Q: How does an antibody grip a site where acidic side chains and arginines crowd around a small hydrophobic patch? The target is a bacterial SCP2 domain-containing protein, and the binder is an Fv.

Target: MPKFPSKEWLDEAVRLTNADPECAIAGKGWKGDFGAVIEAEQGKLDKPFVIHVEPGDCDIKRARVLSDPDDLDELEPVYLARAPYSVWKQLLLGTLDPVEAVLKRRISMRGDLQPLIERMRYKGIADRVFAALKTEFPDGP

Starting design: VH: QVQLVQSGAEVKKPGASVKVSCKAFGYTFTRSYIHWVRQAPGQGLEWVGWINPNSGNTNYAQKFQGRVTMTRDTSISTAYMELSRLRSDDTAVYYCARQGLPYLKLGIWGQGTMVTVSS VL: DIQMTQSPSSVSASVGDRVTIACRASESEDADYNWYQQRPGKAPQLLIYAANLLKSGVPSRFSGSGSGTDFTLTINSLQPEDFATYYCQQLDELLATFGGGTKLEIK

Computed backbone of the complex, before any changes:
């Protein structure tokens, strides 16, 4: 049962996303790689967890866990999101609205947001993927 | 190899202007802010401002507002800082530095450009 | 205006000593906090970013800590190459502010 965040959790999330019937449609026309930082929080996550995601032909080609946030600087991802562990957890649980999180700067986003906004109607992919994951949170439910 | 290479030393008289260049190598120039930082002889680091090379937007420290202009030429991956109405206390080494991500930091610095203002 | 108050302004120490340098921000900001080392005649070099993360290639005898307004750089077991000037910095999307510097000299 994969712990969030972990490589096992990420790999399963990617597999489920790529298997979702809406993935190819939602991914059509998407350009640019994505970097994400899950920031450490005392008593919840001891060190940053760093992810790099490469899009493929209408799917996810590769997702990697990087050992150092500075590695993202070298990769120059087109999209970059950074937030504390608790913010990511709230987004996964659906207790924080993604649009509100960006507008209130609960999550730091870099990149052109228009392609993300255009794909909000495919949010159901993320909901189905998370529902199928049996996620263990280090700080409990 | 990521690096920033600056123009050579300048000697100027009070009242003149100076324009320092900073050429970027080894990364996508438009994706990272360039900061300018100066250091008078025997003194600490003093932030002058930044430029976003993608948009051309700038932000200057209050002390330099009205005397500094930062520009860039994206076709040659070069940032510029121009300081006008020079005074003797503008004598300093002027550095450019690249802002990094995902955490904000100045990870790559130019070698510095000595600007001497004397009569 | 944000101010970064750095102390001490100078430290005299011997090879092998442990040194601690402090930095205080005048306001707690949603910002990143960095430490730089500057050897005489050289450009500054990033040492620590995000308060406590070591830049790649920086020796593990350097460490950073702190949160809110109070930040600390610690050097364990000083080496000859560590005698330099150290600067803290607050950096957000609008501004950068450096501390006044700490000159670390050989005793």
């Amino acid at each position: 049962m994969p712990k969030f965040p972990s490589k096992e959790w990420l790999d399963e999330a990617v597999r489920l996303t790529n298997a979702d019937p809406e993935c190819a449609i939602a991914g059509k026309g998407w350009k640019g790689d994505f970097g994400a930082v899950i920031e450490a929080e005392q008593g919840k996550l001891d060190k940053p967890f760093v992810i790099h995601v490469e899009p493929g032909d209408c799917d996810i080609k590769r997702a990697r866990v990087l050992s150092d946030p500075d590695d993202l600087d070298e990769l120059e991802p087109v999209y970059l999101a950074r937030a504390p562990y608790s913010v990511w957890k709230q987004l996964l649980l659906g207790t924080l609205d993604p649009v509100e999180a960006v507008l209130k700067r609960r999550i730091s986003m870099r990149g052109d947001l228009q392609p993300l906004i255009e794909r909000m109607r495919y949010k159901g992919i993320a909901d189905r993927v998370f529902a199928a994951l049996k996620t263990e949170f280090p700080d409990g439910p | 190899q990521v690096q920033l290479v600056q123009s050579g030393a300048e000697v100027k008289k009070p009242g003149a202007s100076v324009k320092v260049s900073c050429k970027a190598f080894g990364y996508t120039f438009t994706r990272s802010y360039i900061h300018w930082v100066r250091q008078a002889p025997g003194q600490g680091l003093e932030w002058v401002g930044w430029i976003n090379p993608n948009s051309g937007n700038t932000n200057y420290a209050q002390k330099f507002q009205g005397r500094v202009t930062m520009t860039r030429d994206t076709s040659i991956s070069t940032a510029y800082m121009e300081l006008s109405r020079l005074r003797s206390d503008d004598t300093a080494v002027y550095y450019c530095a690249r802002q990094g991500l995902p955490y904000l930091k100045l990870g790559i610095w130019g070698q510095g450009t000595m600007v001497t203002v004397s009569s | 205006d944000i101010q970064m108050t750095q102390s001490p302004s100078s430290v005299s120490a011997s090879v092998g000593d442990r040194v601690t340098i402090a930095c205080r921000a005048s306001e707690s900001e949603d910002a990143d906090y960095n430490w730089y080392q500057q050897r005489p005649g050289k450009a500054p070099q990033l040492l620590i970013y995000a308060a406590n993360l070591l830049k790649s290639g920086v020796p593990s005898r350097f460490s950073g800590s702190g949160s809110g307004t109070d930040f600390t750089l610690t050097i364990n077991s000083l080496q000859p190459e560590d005698f330099a000037t150290y600067y803290c910095q607050q950096l957000d999307e609008l501004l950068a502010t450096f501390g006044g510097g700490t000159k670390l000299e050989i005793k």

A: It has to match both kinds of charge while covering the patch. Every statement here about structure or binding rests on computation rather than experiment. Numbering is sequential along each chain. Binder residues are marked heavy or light, and the rest are the target's. Each variant is made from, and compared with, the best design so far, the template.

Q: Heavy G100 grazes D73, while heavy L101 hydrogen-bonds to D73 through its backbone and rests against L80 and R110. What is the impact of heavy G100P with heavy L101G?

A: Predicted binding strength falls sharply, and no reliable pose emerges. Proline restricts the backbone and glycine loosens it while removing the leucine's packing, so either could upset this loop, CDR-H3.

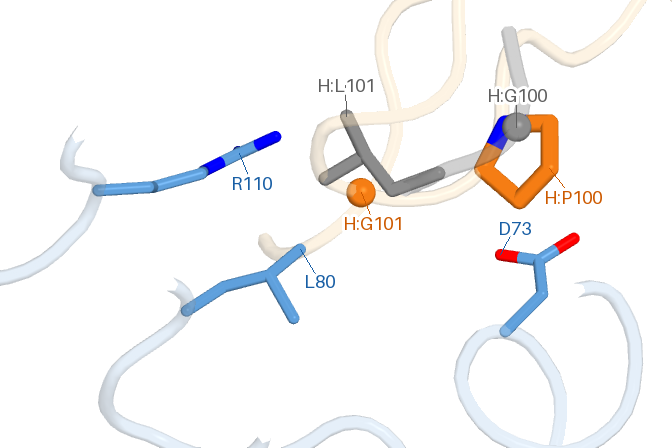
Heavy G100P and L101G overlaid on the template's pose, with old side chains gray, new ones orange, and target D73, L80 and R110 blue. In every panel, a dashed line is a polar contact in that particular model; the discussion ignores those that don't recur across predictions.

Q: Heavy Y33 has no steady partner, heavy P102 touches V37, P69, L72, L80 and R82, heavy L104 grazes R82, and heavy K105 pairs with D70 and D73. Would heavy Y33E, P102S, L104R and K105R together be expected to raise or lower binding?

A: Raise it, most likely, and this becomes the template. Heavy E33 gains a salt bridge to R110, heavy S102 hydrogen-bonds to D73 and R82, and heavy R105 keeps the lysine's partners. The new polar contacts plausibly outweigh placing heavy R104 near like-charged R82 and losing heavy R98's bridge to D73, though no single change can be credited.

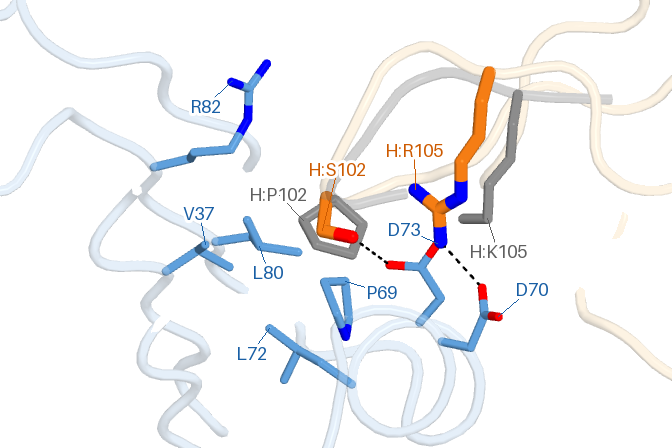
Heavy P102S and K105R with target V37, P69, D70, L72, D73, L80 and R82.

Q: Heavy Y103 lies against V37, E39, P69 and R82. Is heavy Y103H a good or bad idea?

A: Bad, as modelled binding drops steeply. Histidine hydrogen-bonds to E39 but leaves V37, and light D32 loses its salt bridge to R82. The smaller, more polar ring probably covers the patch less well.

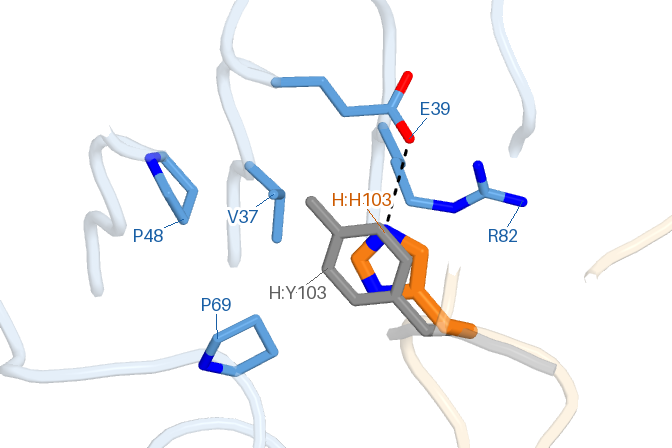
Heavy Y103H with target V37, E39, P69 and R82.

Q: Heavy S102 bonds to D73 and R82 and touches L80, beside heavy Y103 on the patch. Is complex formation favoured by heavy S102W with heavy Y103W?

A: It is predicted to be strongly disfavoured. No dependable pose appears, perhaps because adjacent tryptophans are too bulky here.

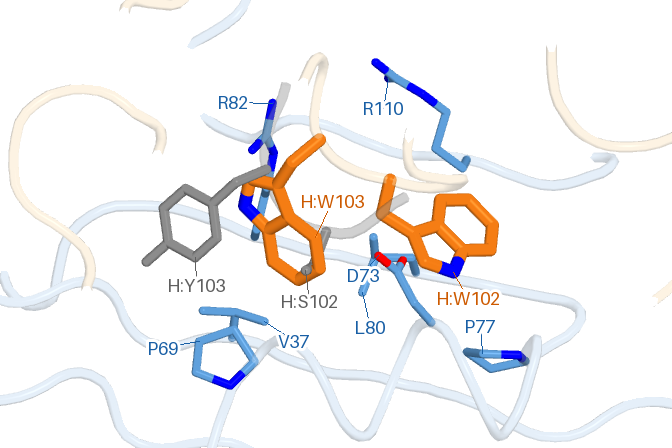
Heavy S102W and Y103W with target V37, P69, D73, L80 and R82.

Q: Heavy R31 hydrogen-bonds to the backbone of E76 and P77, and heavy Y103 covers the patch. What do heavy R31L and Y103K do?

A: Computed binding strength decreases greatly, leaving the pose uncertain. Leucine's side chain cannot make those bonds and lysine has no ring, so both may contribute.

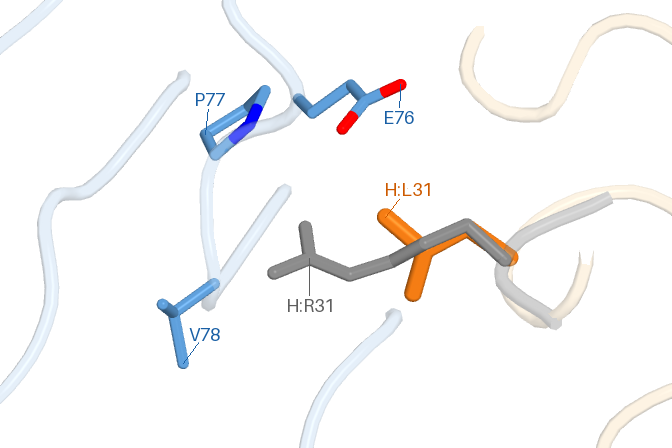
Heavy R31L overlaid on the template's pose, with target E76, P77 and V78.

Q: Would heavy S102L, replacing the serine that bonds to D73, be predicted to raise or lower binding?

A: Neither, most likely, so the template stays. Leucine gives up the D73 bonds but leans on L80 and R82, keeping the backbone bond to R82. Packing may compensate for lost hydrogen bonding.

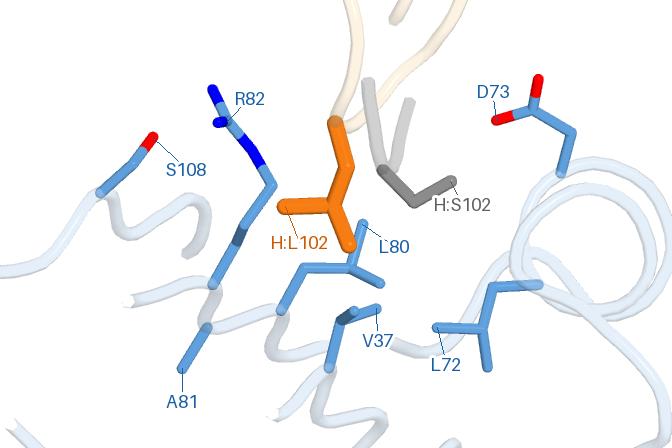
Heavy S102L with target D73, L80 and R82.

Q: Heavy E33 pairs with R110. Is heavy E33D a good or bad idea?

A: Bad, with a large fall in predicted affinity. Aspartate makes no steady contact. It has the same charge but is one methylene shorter, apparently too short to reach R110.

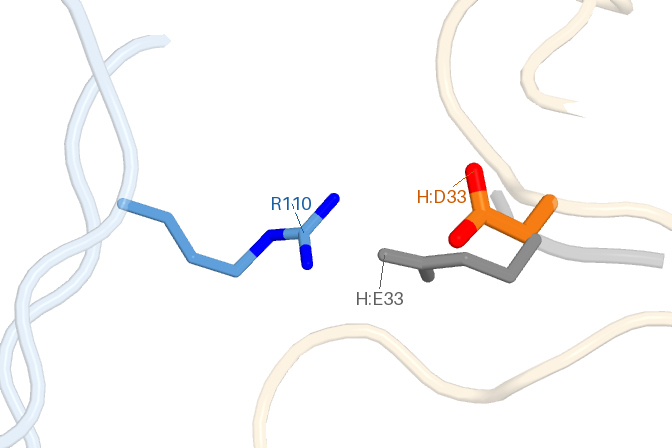
Heavy E33D with target R110.

Q: Light K55 forms a salt bridge with D70. Does light K55Q favour or disfavour the complex?

A: It favours it in the predictions and joins the template. Glutamine hydrogen-bonds to D70, as light S56 now does, while heavy G100 gains a backbone bond to R110 and heavy L101 meets E76. A neutral partner may let the wider interface settle better.

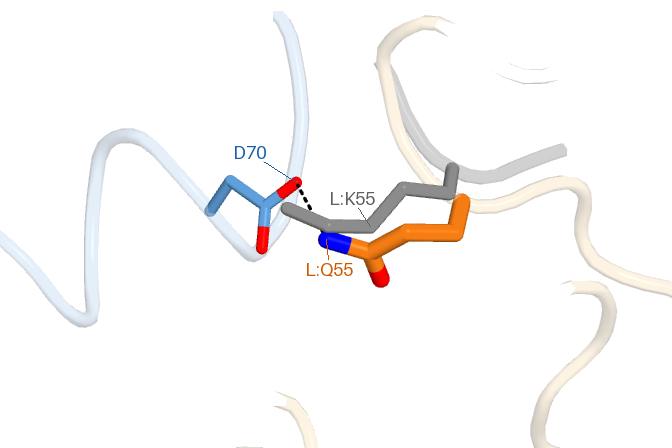
Light K55Q with target D70.

Q: Heavy R31 bonds to E76, P77 and R110, and light Q55 to D70. What is the impact of heavy R31Y with light Q55R?

A: Expected binding strength decreases sharply. Tyrosine rests on E76 and keeps the backbone bond to R110, but loses those to E76 and P77. The new arginine only grazes D70, and the bonds from heavy G100 and light S56 disappear. Lost hydrogen bonding on either chain could be responsible.

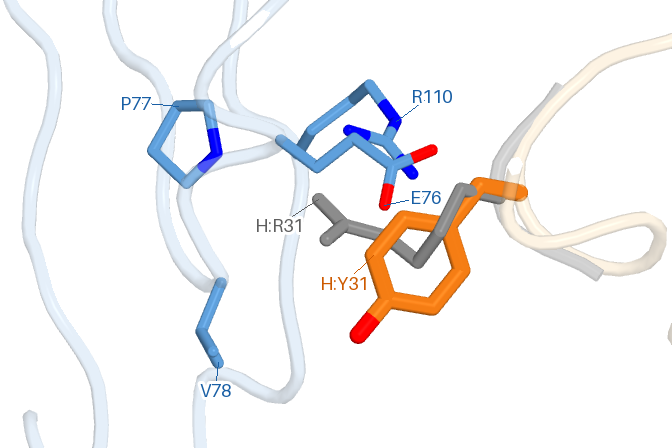
Heavy R31Y with target E76, P77, V78 and R110.

Q: Heavy Y27 grazes E76, heavy Y103 covers the patch, light S56 bonds to D70, and light E93 pairs with target R105. Would heavy Y27R and Y103A with light S56N and E93I be expected to raise or lower binding?

A: Lower it greatly, the predictions say. Heavy R27 and light N56 keep the old contacts, but heavy A103 merely brushes R82, and light I93 touches target R105 without a salt bridge. Backbone bonds to R110 also go. Losing the ring and the charge pair are plausible causes.

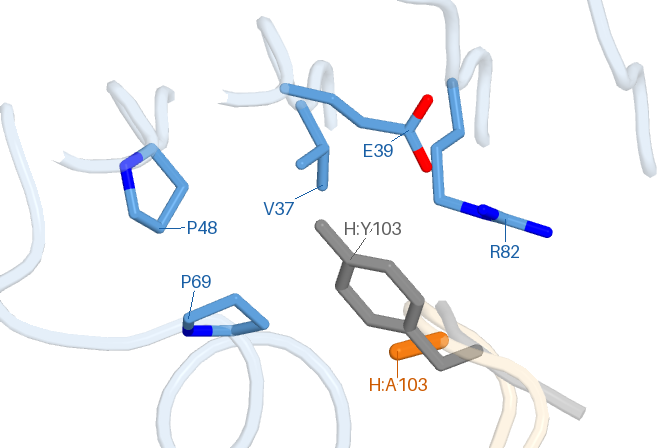
Heavy Y103A with target V37, E39, P69 and R82.

Q: Heavy S102 contacts D73, L80 and R82. Is heavy S102G a good or bad idea?

A: Bad, since modelled binding plunges and no trustworthy pose remains. Proline, serine and leucine all touch L80 from here, whereas glycine lacks a side chain and may leave the loop too flexible.

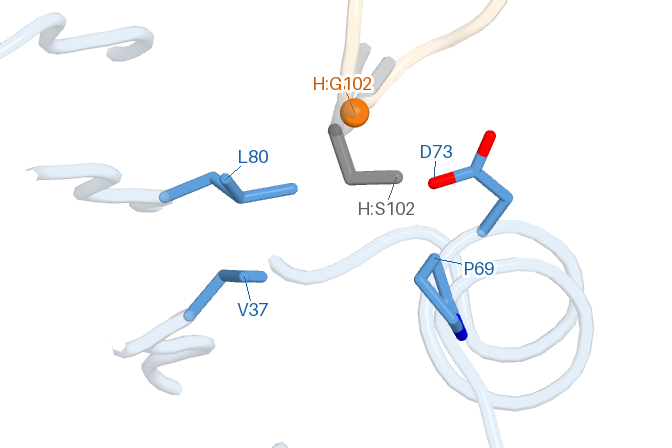
Heavy S102G overlaid on the template's pose, with target V37, P69, D73 and L80.

Q: Take that serine again, plus light S56, which bonds to D70. Is complex formation favoured by heavy S102V with light S56Y?

A: It is computed to be strongly disfavoured. Valine nestles against P69, L72 and L80 and keeps the backbone bonds, but lacks serine's hydroxyl for D73. Light Y56 hardly reaches D70, and heavy Y103 leaves V37. Weaker contact with the aspartates may matter, but neither change is isolated.

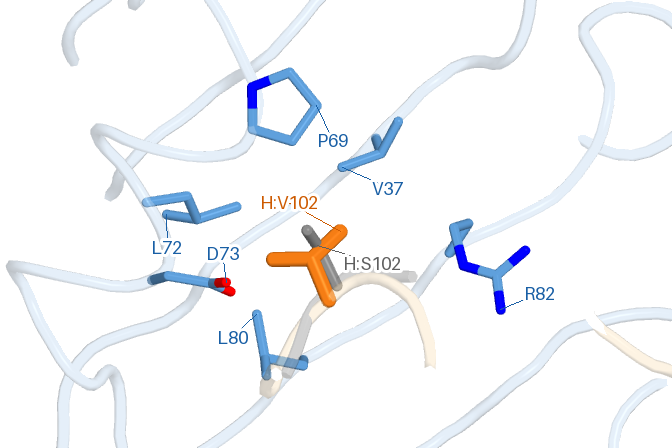
Heavy S102V with target P69, L72, D73, L80 and R82.

Q: Heavy R31 bonds to E76, P77 and R110, heavy E33 pairs with R110, heavy R105 pairs with D70 and D73, and light D30 grazes target R105. What do heavy R31G, E33Y and R105D with light D30S do?

A: Predicted binding strength drops steeply, with no convincing pose. Removing salt bridges while facing the target's aspartates with another acid probably spoils the charge match.

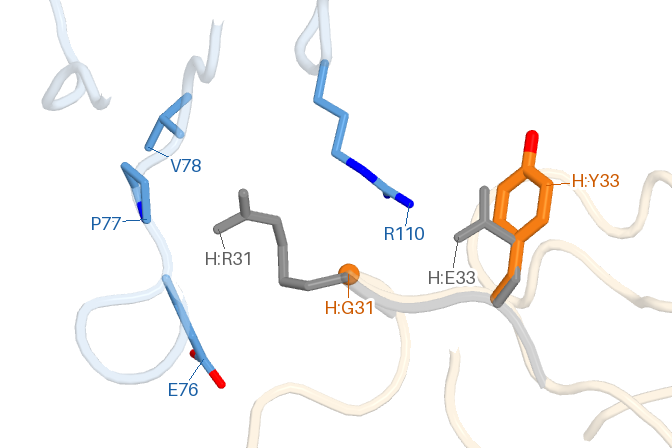
Heavy R31G and E33Y overlaid on the template's pose, with target E76, P77, V78 and R110.

Q: Heavy G100 and L101 make backbone bonds to R110, the leucine also contacting D73 and E76. Heavy Y103 covers the patch, and light D30 grazes target R105. Would heavy G100R, L101W and Y103W with light D30N be predicted to raise or lower binding?

A: Neither is expected, so the template stays. Heavy R100 bridges to D70 and E74, heavy W101 lies against R110, heavy W103 covers the patch, and light N30 remains marginal. The new salt bridges may offset the lost backbone bonds to R110.

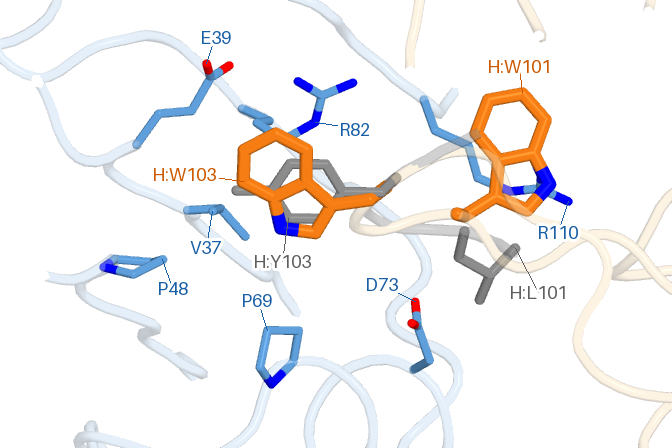
Heavy L101W and Y103W with target V37, E39, P69, D73, R82 and R110.

Q: Heavy R105 pairs with D70 and D73, and light L94 has no steady partner. Is heavy R105K with light L94D a good or bad idea?

A: Good, as predicted affinity rises, and both are carried forward. Lysine bridges only to D70, light D94 just brushes target R105, and light S56 loses its D70 bond. These contacts do not explain the gain.

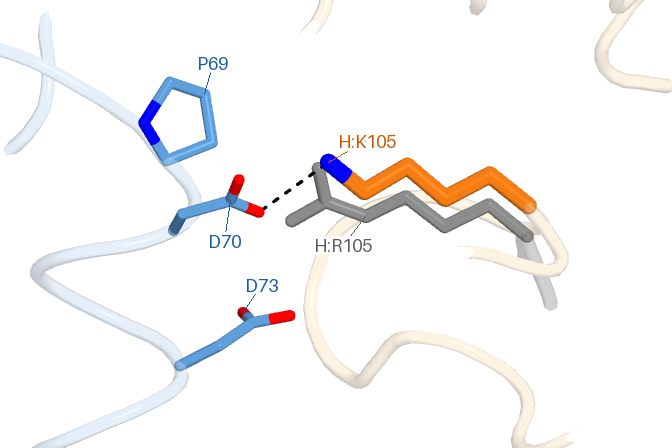
Heavy R105K with target P69, D70 and D73.

Q: Which design comes out best overall?

A: The one with heavy Y33E, P102S and L104R and light K55Q and L94D, with heavy position 105 back to lysine. It is predicted to bind far better than the start.

Final design: VH: QVQLVQSGAEVKKPGASVKVSCKAFGYTFTRSEIHWVRQAPGQGLEWVGWINPNSGNTNYAQKFQGRVTMTRDTSISTAYMELSRLRSDDTAVYYCARQGLSYRKLGIWGQGTMVTVSS VL: DIQMTQSPSSVSASVGDRVTIACRASESEDADYNWYQQRPGKAPQLLIYAANLLQSGVPSRFSGSGSGTDFTLTINSLQPEDFATYYCQQLDEDLATFGGGTKLEIK

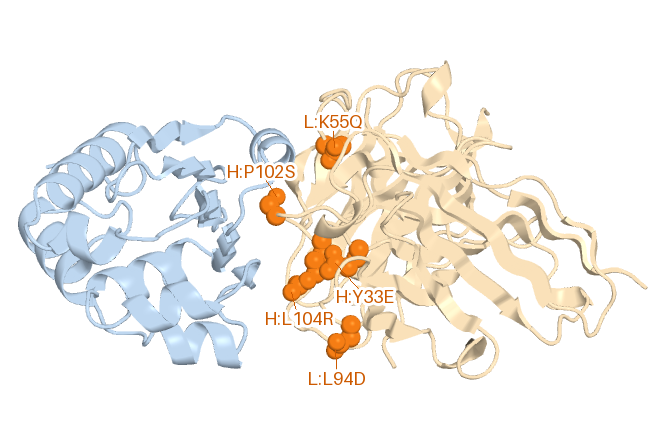
The final complex, with the target pale blue, the binder pale orange, and side chains that differ from the start as orange spheres.

Q: What does this target want from a binder?

A: The predictions favour glutamate at heavy 33, long enough to reach R110, and a large aromatic at heavy 103 over V37, P69 and R82. Tyrosine serves there, and tryptophan is tolerated in one combination. Heavy 102 suits serine for bonding to D73, or leucine for packing. Near D70, they favour glutamine at light 55 and a positive charge at heavy 105. That charge, like heavy R31 against the backbone of E76 and P77, is supported only by combined changes.

They argue against shortening heavy E33, shrinking the ring at heavy 103 or putting glycine at heavy 102, and, less directly, against adjacent tryptophans at heavy 102 and 103 or an acid facing D70 and D73.